# Side-chain replacements in a nanobody against an Electrothrix lipoic acid-binding regulatory protein

The site on this lipoic acid-binding regulatory protein from Electrothrix mixes acidic side chains with leucines and a tyrosine, spread over helices, strands and loops. A binder must cover nonpolar surface while accommodating charged and polar groups that would otherwise face water.

Target sequence: MNEKISPKSLKGCKPEIHYPCVWQYKIIGMKRQTVQAALSEKLGDAPYSLSESRTSKQGKYISLNLELTVHNEEQRLYLYSALTADPSIKLVL

Starting nanobody (VHH): QVQLQESGGGTVQPGGSLKLSCSAAPEIFSRFYSLGWFRQAPGQEREFVAGINREGTRTYYADSVKGRFTISRDNAMNAVYLQMNSVKAEDTAVYYCAAGFAFRVARRAEDYQYWGQGTQVTVSS

In silico complex, binder last:
């Protein structure tokens, strides 16, 4: 089975994650500014980088890469859950 | 299972001081990123009092306690403290220790995943 890391692609096999580590979330939203405001609310002064990777062909959605240090699995999963629950964010990969 | 324990509550006169403590097992305490104190007076909603990040470099206080209360953490002792000075009758409440994994000092109760049982502070003449 492949070793891709995602919430839905891993079944019975997980790679060992050594914390702290830099983690990447792929965020799909409508506007960069709205997503960035949501991130500022959740992350405060925590350092992170946010870069655009692609706008959809019709310009409706943008894909953003969020990178930051996570200190343990609970923090990593907490942020994933907080992002997926935010109404300004359509999808987190 | 409850993994946070508050202590130090009790009765104190107006203008007095009281120090609250909250501790957890070492293997659990090291995993928390943010720690905070909330309080709830009878008939009121639970409200944020103070919070501190993992490194102890960021602290936040509710306006009603700023300048009178100090939050601190001692990672070697696996504890967080709330020093309450110049207490007022309005500080009477059950005080709760809370811990979470948010990347910032969180002020909303839903950003905290673990909670203590609470300790009563009563300010009375």
């Amino acid at each position: 089975m492949n070793e891709k890391i995602s919430p839905k692609s891993l079944k019975g096999c997980k790679p060992e994650i050594h914390y702290p580590c830099v983690w990447q979330y792929k965020i799909i939203g409508m506007k960069r500014q709205t997503v960035q405001a949501a991130l500022s609310e959740k992350l405060g002064d925590a350092p992170y980088s946010l870069s655009e990777s692609r706008t959809s062909k019709q310009g409706k959605y943008i894909s953003l890469n969020l990178e930051l240090t996570v200190h343990n699995e609970e923090q990593r999963l907490y942020l994933y859950s907080a992002l997926t629950a935010d109404p300004s964010i359509k999808l987190v990969l | 299972q409850v993994q946070l324990q508050e202590s130090g509550g009790g009765t104190v006169q107006p203008g007095g001081s009281l120090k609250l403590s909250c501790s957890a097992a070492p293997e659990i305490f090291s995993r928390f990123y943010s720690l905070g104190w909330f309080r709830q007076a009878p008939g009121q909603e639970r409200e944020f009092v103070a919070g501190i990040n993992r490194e102890g470099t960021r602290t936040y206080y509710a306006d009603s306690v700023k300048g009178r209360f100090t939050i601190s953490r001692d990672n070697a002792m696996n504890a967080v403290y709330l020093q309450m000075n110049s207490v007022k009758a309005e500080d009477t409440a059950v005080y709760y220790c809370a811990a979470g994994f948010a990347f910032r000092v969180a002020r909303r109760a839903e950003d905290y995943q673990y909670w203590g049982q609470g300790t009563q502070v009563t300010v009375s003449s």

All structures and binding changes described here are computational predictions, unconfirmed by measurement. Numbering is sequential along each chain and follows no antibody scheme. Each step makes replacements in the best design so far and is judged against it.

## Step 1. F103R

The predicted effect of F103R is strongly unfavorable for binding. The binder's Phe103, in CDR3, lies against target Leu43, Leu68, Val70, Gln75 and Leu79, whereas the arginine variant cannot be placed reliably. Burying a charge in this largely nonpolar patch is probably costly. The starting design is kept.

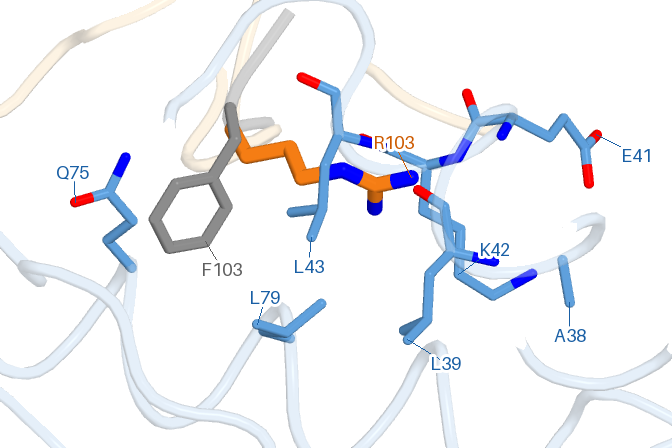
F103R is laid onto the earlier design's pose near target Leu43, Gln75 and Leu79, with the old side chain gray, the new one orange and target residues blue. Here and below, any dashes link polar atoms that lie close in one sampled model; some don't hold up in repeat predictions, and the text doesn't count them.

## Step 2. R54K/R58K

R54K/R58K is expected to strengthen binding. In CDR2, the binder's Arg54 rests against target His71, while Lys54 has no persistent partner. Lys58 preserves the salt bridge from Arg58 to target Asp45 but gives up the accompanying packing. These contacts do not explain the gain, and neither replacement can be credited alone. Both are carried forward.

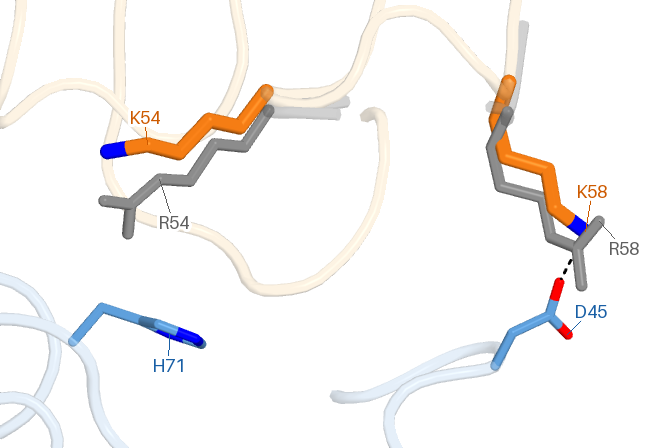
R54K and R58K are shown with target Asp45 and His71.

## Step 3. K58N/F101Y

With K58N/F101Y, the binder's predicted hold on the target loosens. Asn58 loses the salt bridge to target Asp45. In CDR3, Tyr101 keeps the phenylalanine's contacts with target Glu74 and Gln75 and also reaches Tyr78. This step alone cannot assign the loss to either replacement, and the pair is dropped.

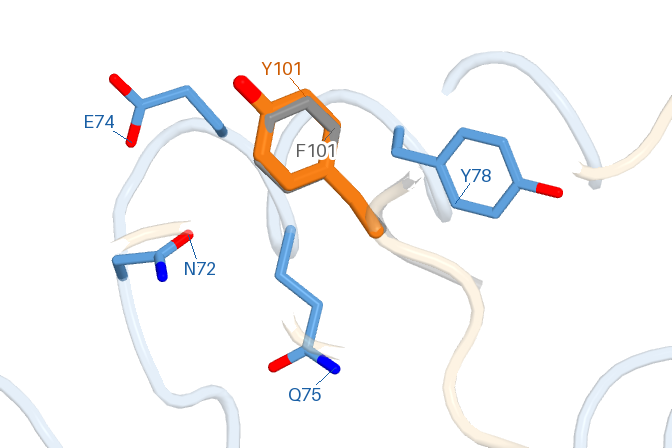
F101Y is shown with target Glu74, Gln75 and Tyr78.

## Step 4. A102V/R104H

For A102V/R104H, the computed effect on binding is strongly unfavorable. The binder's Ala102 touches target Tyr78, while its Arg104 hydrogen-bonds to the backbone of target Glu41 and lies along Lys42 and Gly44. The variant has no dependable binding geometry. Crowding by the branched valine or the shorter reach of histidine could be responsible, and neither is kept.

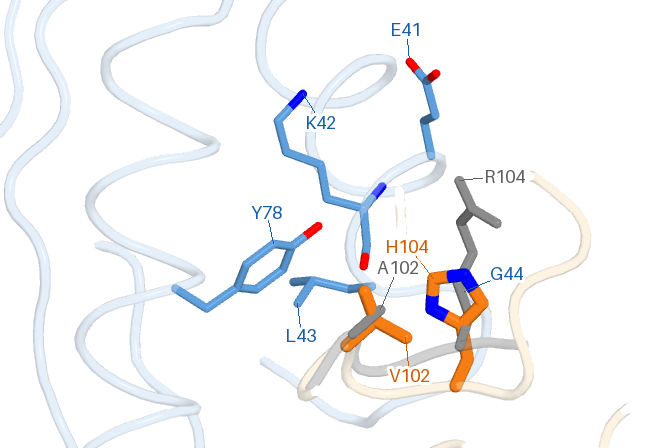
A102V and R104H are shown with target Glu41, Lys42, Gly44 and Tyr78.

## Step 5. F103I

F103I is predicted to weaken binding. In the best design so far, the binder's Phe103 contacts target Leu43, Ala46, Leu68, Gln75 and Leu79; isoleucine retains only Leu43 and Gln75. Hydrophobicity alone seems insufficient, since a shorter, branched side chain covers less of this patch than a ring. Phenylalanine stays.

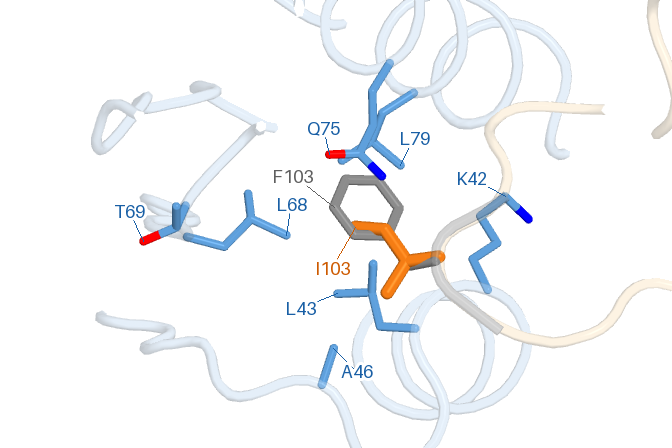
F103I is shown with target Leu43, Ala46, Leu68, Gln75 and Leu79.

## Step 6. R31Q

With R31Q, the modelled grip on the target slackens. The binder's Arg31, in CDR1, forms a salt bridge with target Glu74 and a backbone hydrogen bond with Asn72. The glutamine variant yields no trustworthy complex, plausibly because a neutral amide cannot replace the charge pairing. Arginine is retained.

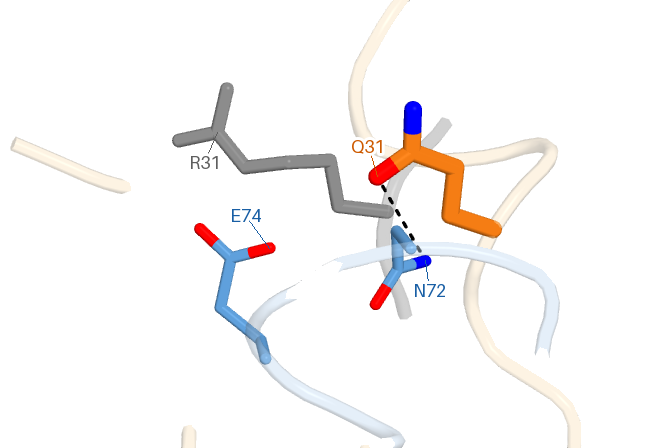
R31Q is shown with target Asn72 and Glu74.

## Step 7. F101Y/R104Y

The predicted effect of F101Y/R104Y is unfavorable for binding. The binder's Tyr101 adds contact with target Tyr78 and a backbone hydrogen bond with Gln75. Its Tyr104 lies against target Leu43 and Gly44 but lacks the arginine's hydrogen bond to Glu41. Elsewhere, binder Arg31 gains packing against target Glu74, while Ala102 leaves target Tyr78 and Phe103 leaves target Ala46. The added rings may unsettle CDR3, and the pair is discarded.

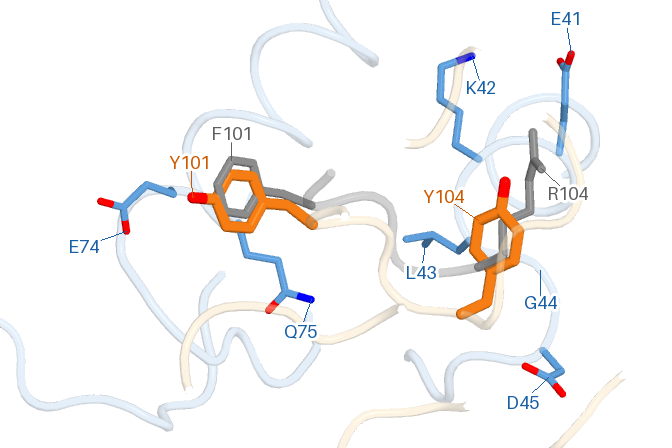
F101Y and R104Y are shown with target Glu41, Leu43, Gly44, Glu74 and Gln75.

## Step 8. F101K/F103N

F101K/F103N is expected to weaken binding greatly. The binder loses both the ring against target Glu74 and Gln75 and the ring in the leucine-rich patch, and no reliable placement emerges. Lysine and asparagine are probably poor substitutes for these broad nonpolar surfaces, although their effects cannot be separated. Neither is adopted.

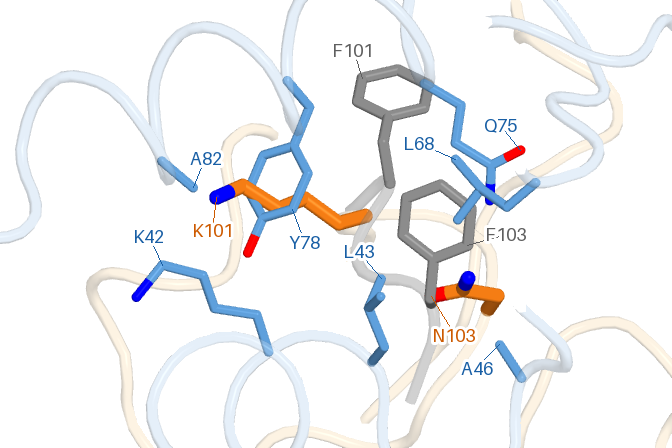
F101K and F103N are laid onto the earlier design's pose near target Leu43, Leu68, Gln75 and Tyr78.

## Step 9. A102P

With A102P, the predicted hold on the target is essentially unchanged. Proline at binder position 102 touches target Tyr78 just as alanine does, suggesting that the loop accepts a compact ring and its backbone constraint. With no clear gain, alanine remains.

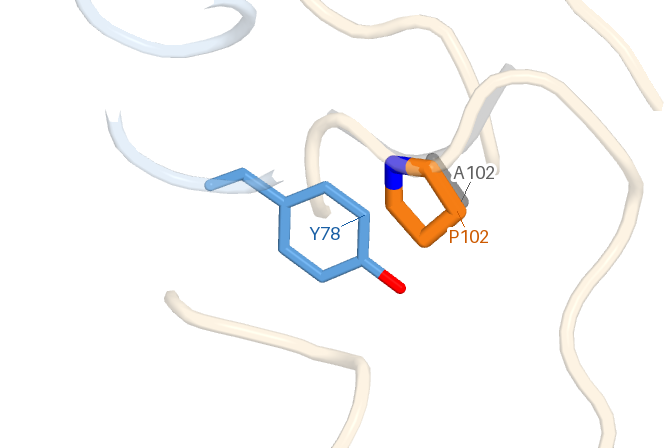
A102P is shown with target Tyr78.

## Step 10. F103T

For F103T, the computed effect on binding is unfavorable. The binder's Thr103 hydrogen-bonds to the backbone of target Leu43 and still touches Ala46, but loses the ring's packing against Leu43, Leu68, Gln75 and Leu79. The new bond apparently cannot repay the uncovered surface, and threonine is rejected.

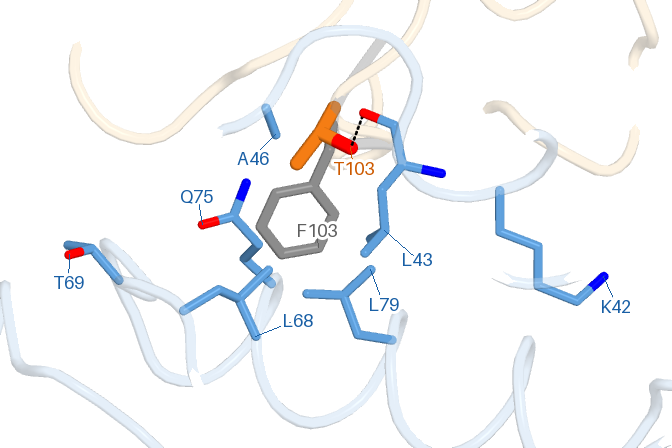
F103T is shown with target Leu43, Ala46, Leu68, Gln75 and Leu79.

## Step 11. A102V/R104Y

A102V/R104Y is predicted to weaken binding. The modelled complex becomes too uncertain to show what replaces the binder's contacts from Ala102 to target Tyr78 and from Arg104 to target Glu41, Lys42 and Gly44. As in step 4, valine arrives together with the loss of arginine, so the cause is unresolved. The pair is dropped.

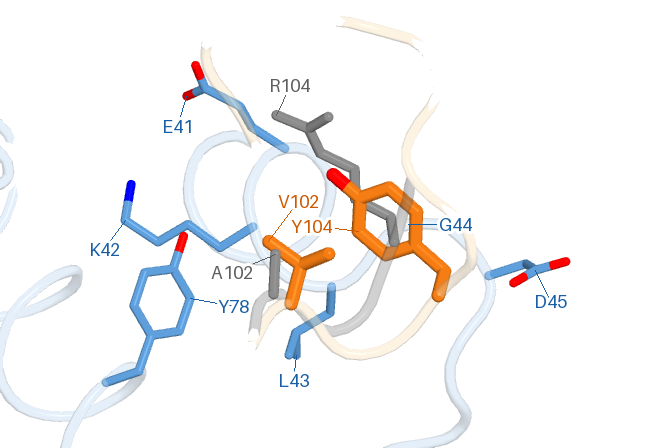
A102V and R104Y are shown with target Glu41, Lys42, Gly44 and Tyr78.

## Step 12. Y33N

With Y33N, the binder's modelled hold stays about the same. Its Tyr33, in CDR1, rests against target His71, whereas Asn33 touches target Gln75. The exchange suggests that a ring is not essential here, but it brings no advantage and tyrosine is kept.

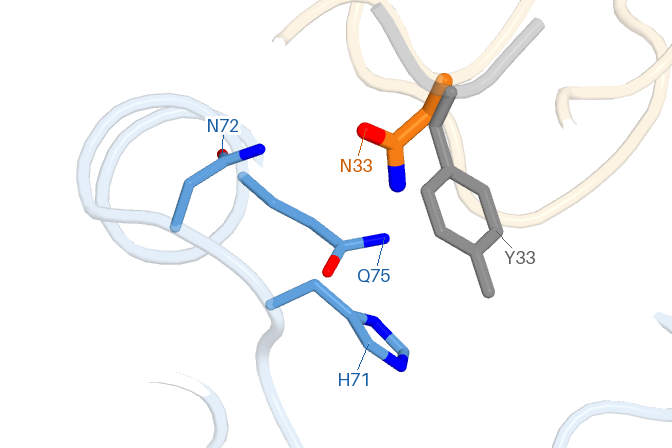
Y33N is shown with target His71 and Gln75.

## Step 13. K58H

The predicted effect of K58H is roughly neutral for binding. The binder's His58 replaces the salt bridge to target Asp45 with a hydrogen bond to the same residue. A full positive charge therefore seems unnecessary at this position. Lysine stays.

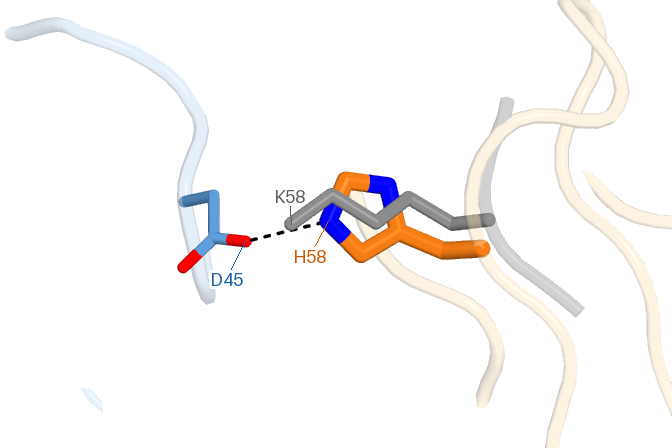
K58H is shown with target Asp45.

## Step 14. K58N

K58N is expected to leave binding about unchanged. The binder's Asn58 gives up the salt bridge to target Asp45 and finds no lasting substitute, so that pairing appears to contribute little, perhaps because water competes for both charges. The loss in step 3 thus points to F101Y or to the combination. Lysine is again retained.

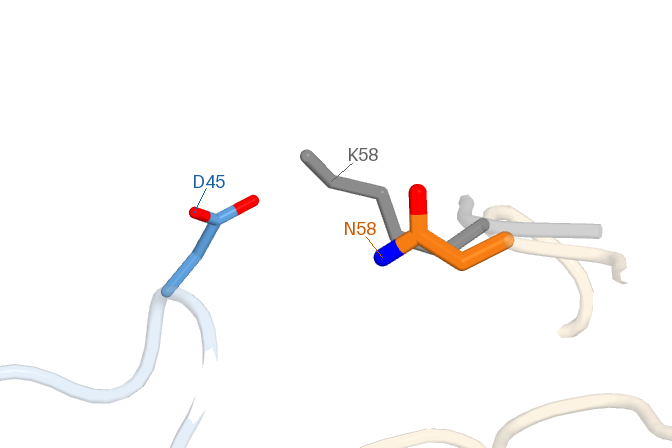
K58N is shown with target Asp45.

## Step 15. D111E

With D111E, the predicted hold on the target tightens greatly. The binder's Asp111, in CDR3, only grazes target Tyr78, and the longer Glu111 comes near target Glu41, a like charge that should repel it. Binder Arg31 gains packing against target Asn72 and Glu74, while Arg104 loses contact with target Lys42. The contacts do not account for so large a gain, although a shift in loop shape is possible. D111E is carried forward.

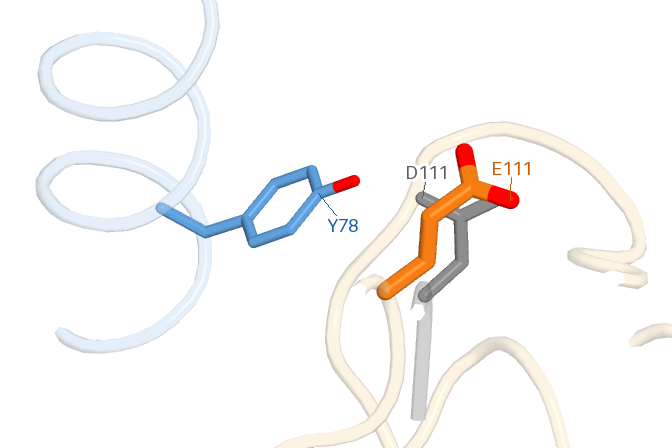
D111E is shown with target Tyr78.

## Step 16. Y33F/F101L

For Y33F/F101L, the computed effect on binding is strongly unfavorable. The binder's Tyr33 now only brushes target Gln75, whereas Phe33 lies against both His71 and Gln75. Leu101 keeps target Glu74 and Tyr78 but loses Gln75. Binder Arg104 regains target Lys42, yet Arg31 loses its backbone hydrogen bond with target Asn72 and its packing against Asn72 and Glu74. That disturbance may matter, but it cannot be traced to one replacement. Both are discarded.

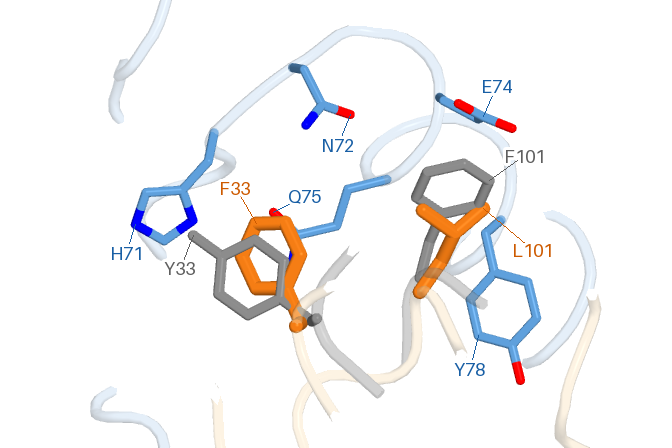
Y33F and F101L are shown with target His71, Asn72, Glu74, Gln75 and Tyr78.

## Step 17. R31K/R104G

R31K/R104G is predicted to weaken binding greatly. The binder's Lys31 preserves the salt bridge to target Glu74 and the backbone hydrogen bond with Asn72, losing only the packing against Asn72. Gly104 forfeits the arginine's backbone hydrogen bond and salt bridge to target Glu41, and binder Glu111 no longer lies near that residue. Position 104 is the likelier cause, though it is not isolated. Both arginines stay.

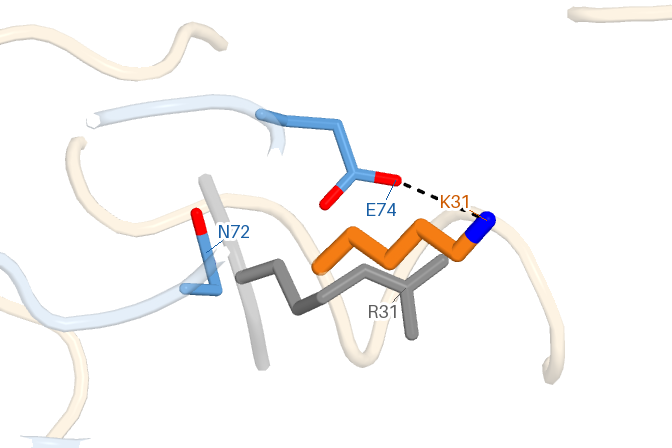
R31K is shown with target Asn72 and Glu74.

## Step 18. R31F

With R31F, the modelled hold on the target loosens sharply. The binder's Arg31 engages target Asn72 and Glu74, but the phenylalanine variant has no dependable position on the target. Together with R31Q, this suggests that the acidic Glu74 favors a positive partner over either a neutral amide or a ring. The replacement is rejected.

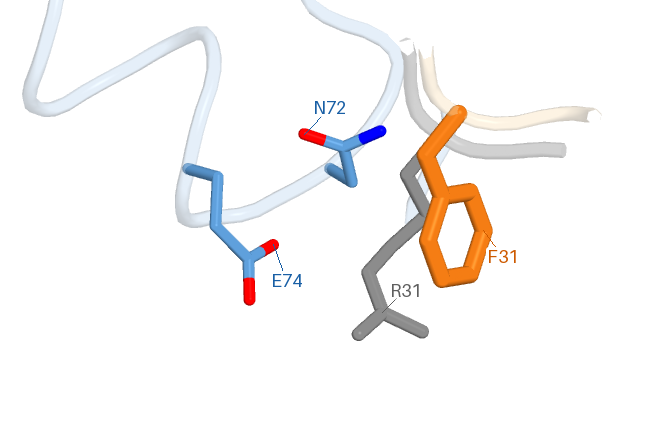
R31F is shown with target Asn72 and Glu74.

## Step 19. F103Y

The predicted effect of F103Y is favorable for binding. The binder's Tyr103 keeps the ring against target Leu43, Ala46, Leu68 and Gln75, loses Val70 and Leu79, and adds hydrogen bonds to Gln75 and the backbone of Thr69. Binder Phe101 gains a backbone hydrogen bond with target Gln75, and Arg104 regains target Lys42. Arg31 loses its packing against target Asn72 and Glu74, and Gln113 leaves target Tyr78. Tyrosine probably succeeds by satisfying polar groups while still covering much of the patch, and it is kept.

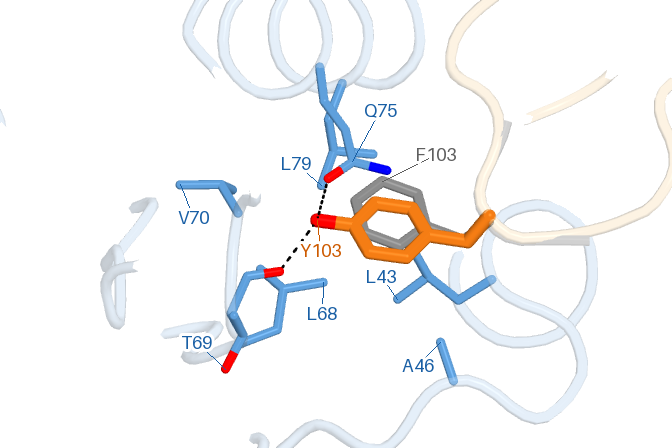
F103Y is shown with target Leu43, Ala46, Leu68, Thr69 and Gln75.

## The resulting design and what the target favors

The best design overall carries R54K/R58K/F103Y/D111E. It is predicted to bind far better than the starting nanobody, and its interface is modelled with confidence.

Final sequence: QVQLQESGGGTVQPGGSLKLSCSAAPEIFSRFYSLGWFRQAPGQEREFVAGINKEGTKTYYADSVKGRFTISRDNAMNAVYLQMNSVKAEDTAVYYCAAGFAYRVARRAEEYQYWGQGTQVTVSS

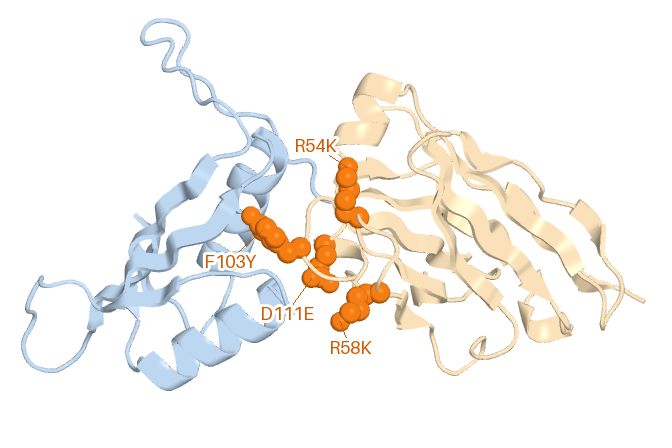
The final complex is shown with the target pale blue, the binder pale orange and the side chains that differ from the start as orange spheres.

The predictions favor an interface centered on CDR3. Binder position 103 needs a large aromatic side chain against target Leu43, Ala46, Leu68 and Gln75, preferably tyrosine, which also makes hydrogen bonds. Phe101 and a compact residue at 102, alanine or proline, cover the target helix bearing Glu74 and Tyr78. Positive charges flank this core, with binder Arg31 meeting target Glu74, and Arg104 and Arg108 meeting target Glu41. Glutamate is favored over aspartate at binder position 111, for reasons the contacts leave open. Positions 33 and 58 appear more tolerant, although lysines at 54 and 58 are favored as a pair over arginines.

The predictions argue against a smaller or charged side chain at binder position 103 and an uncharged one at 31. Every variant that replaces Phe101 or Arg104, or introduces Val102, also fares worse, but each carries another replacement, so those cautions are less certain.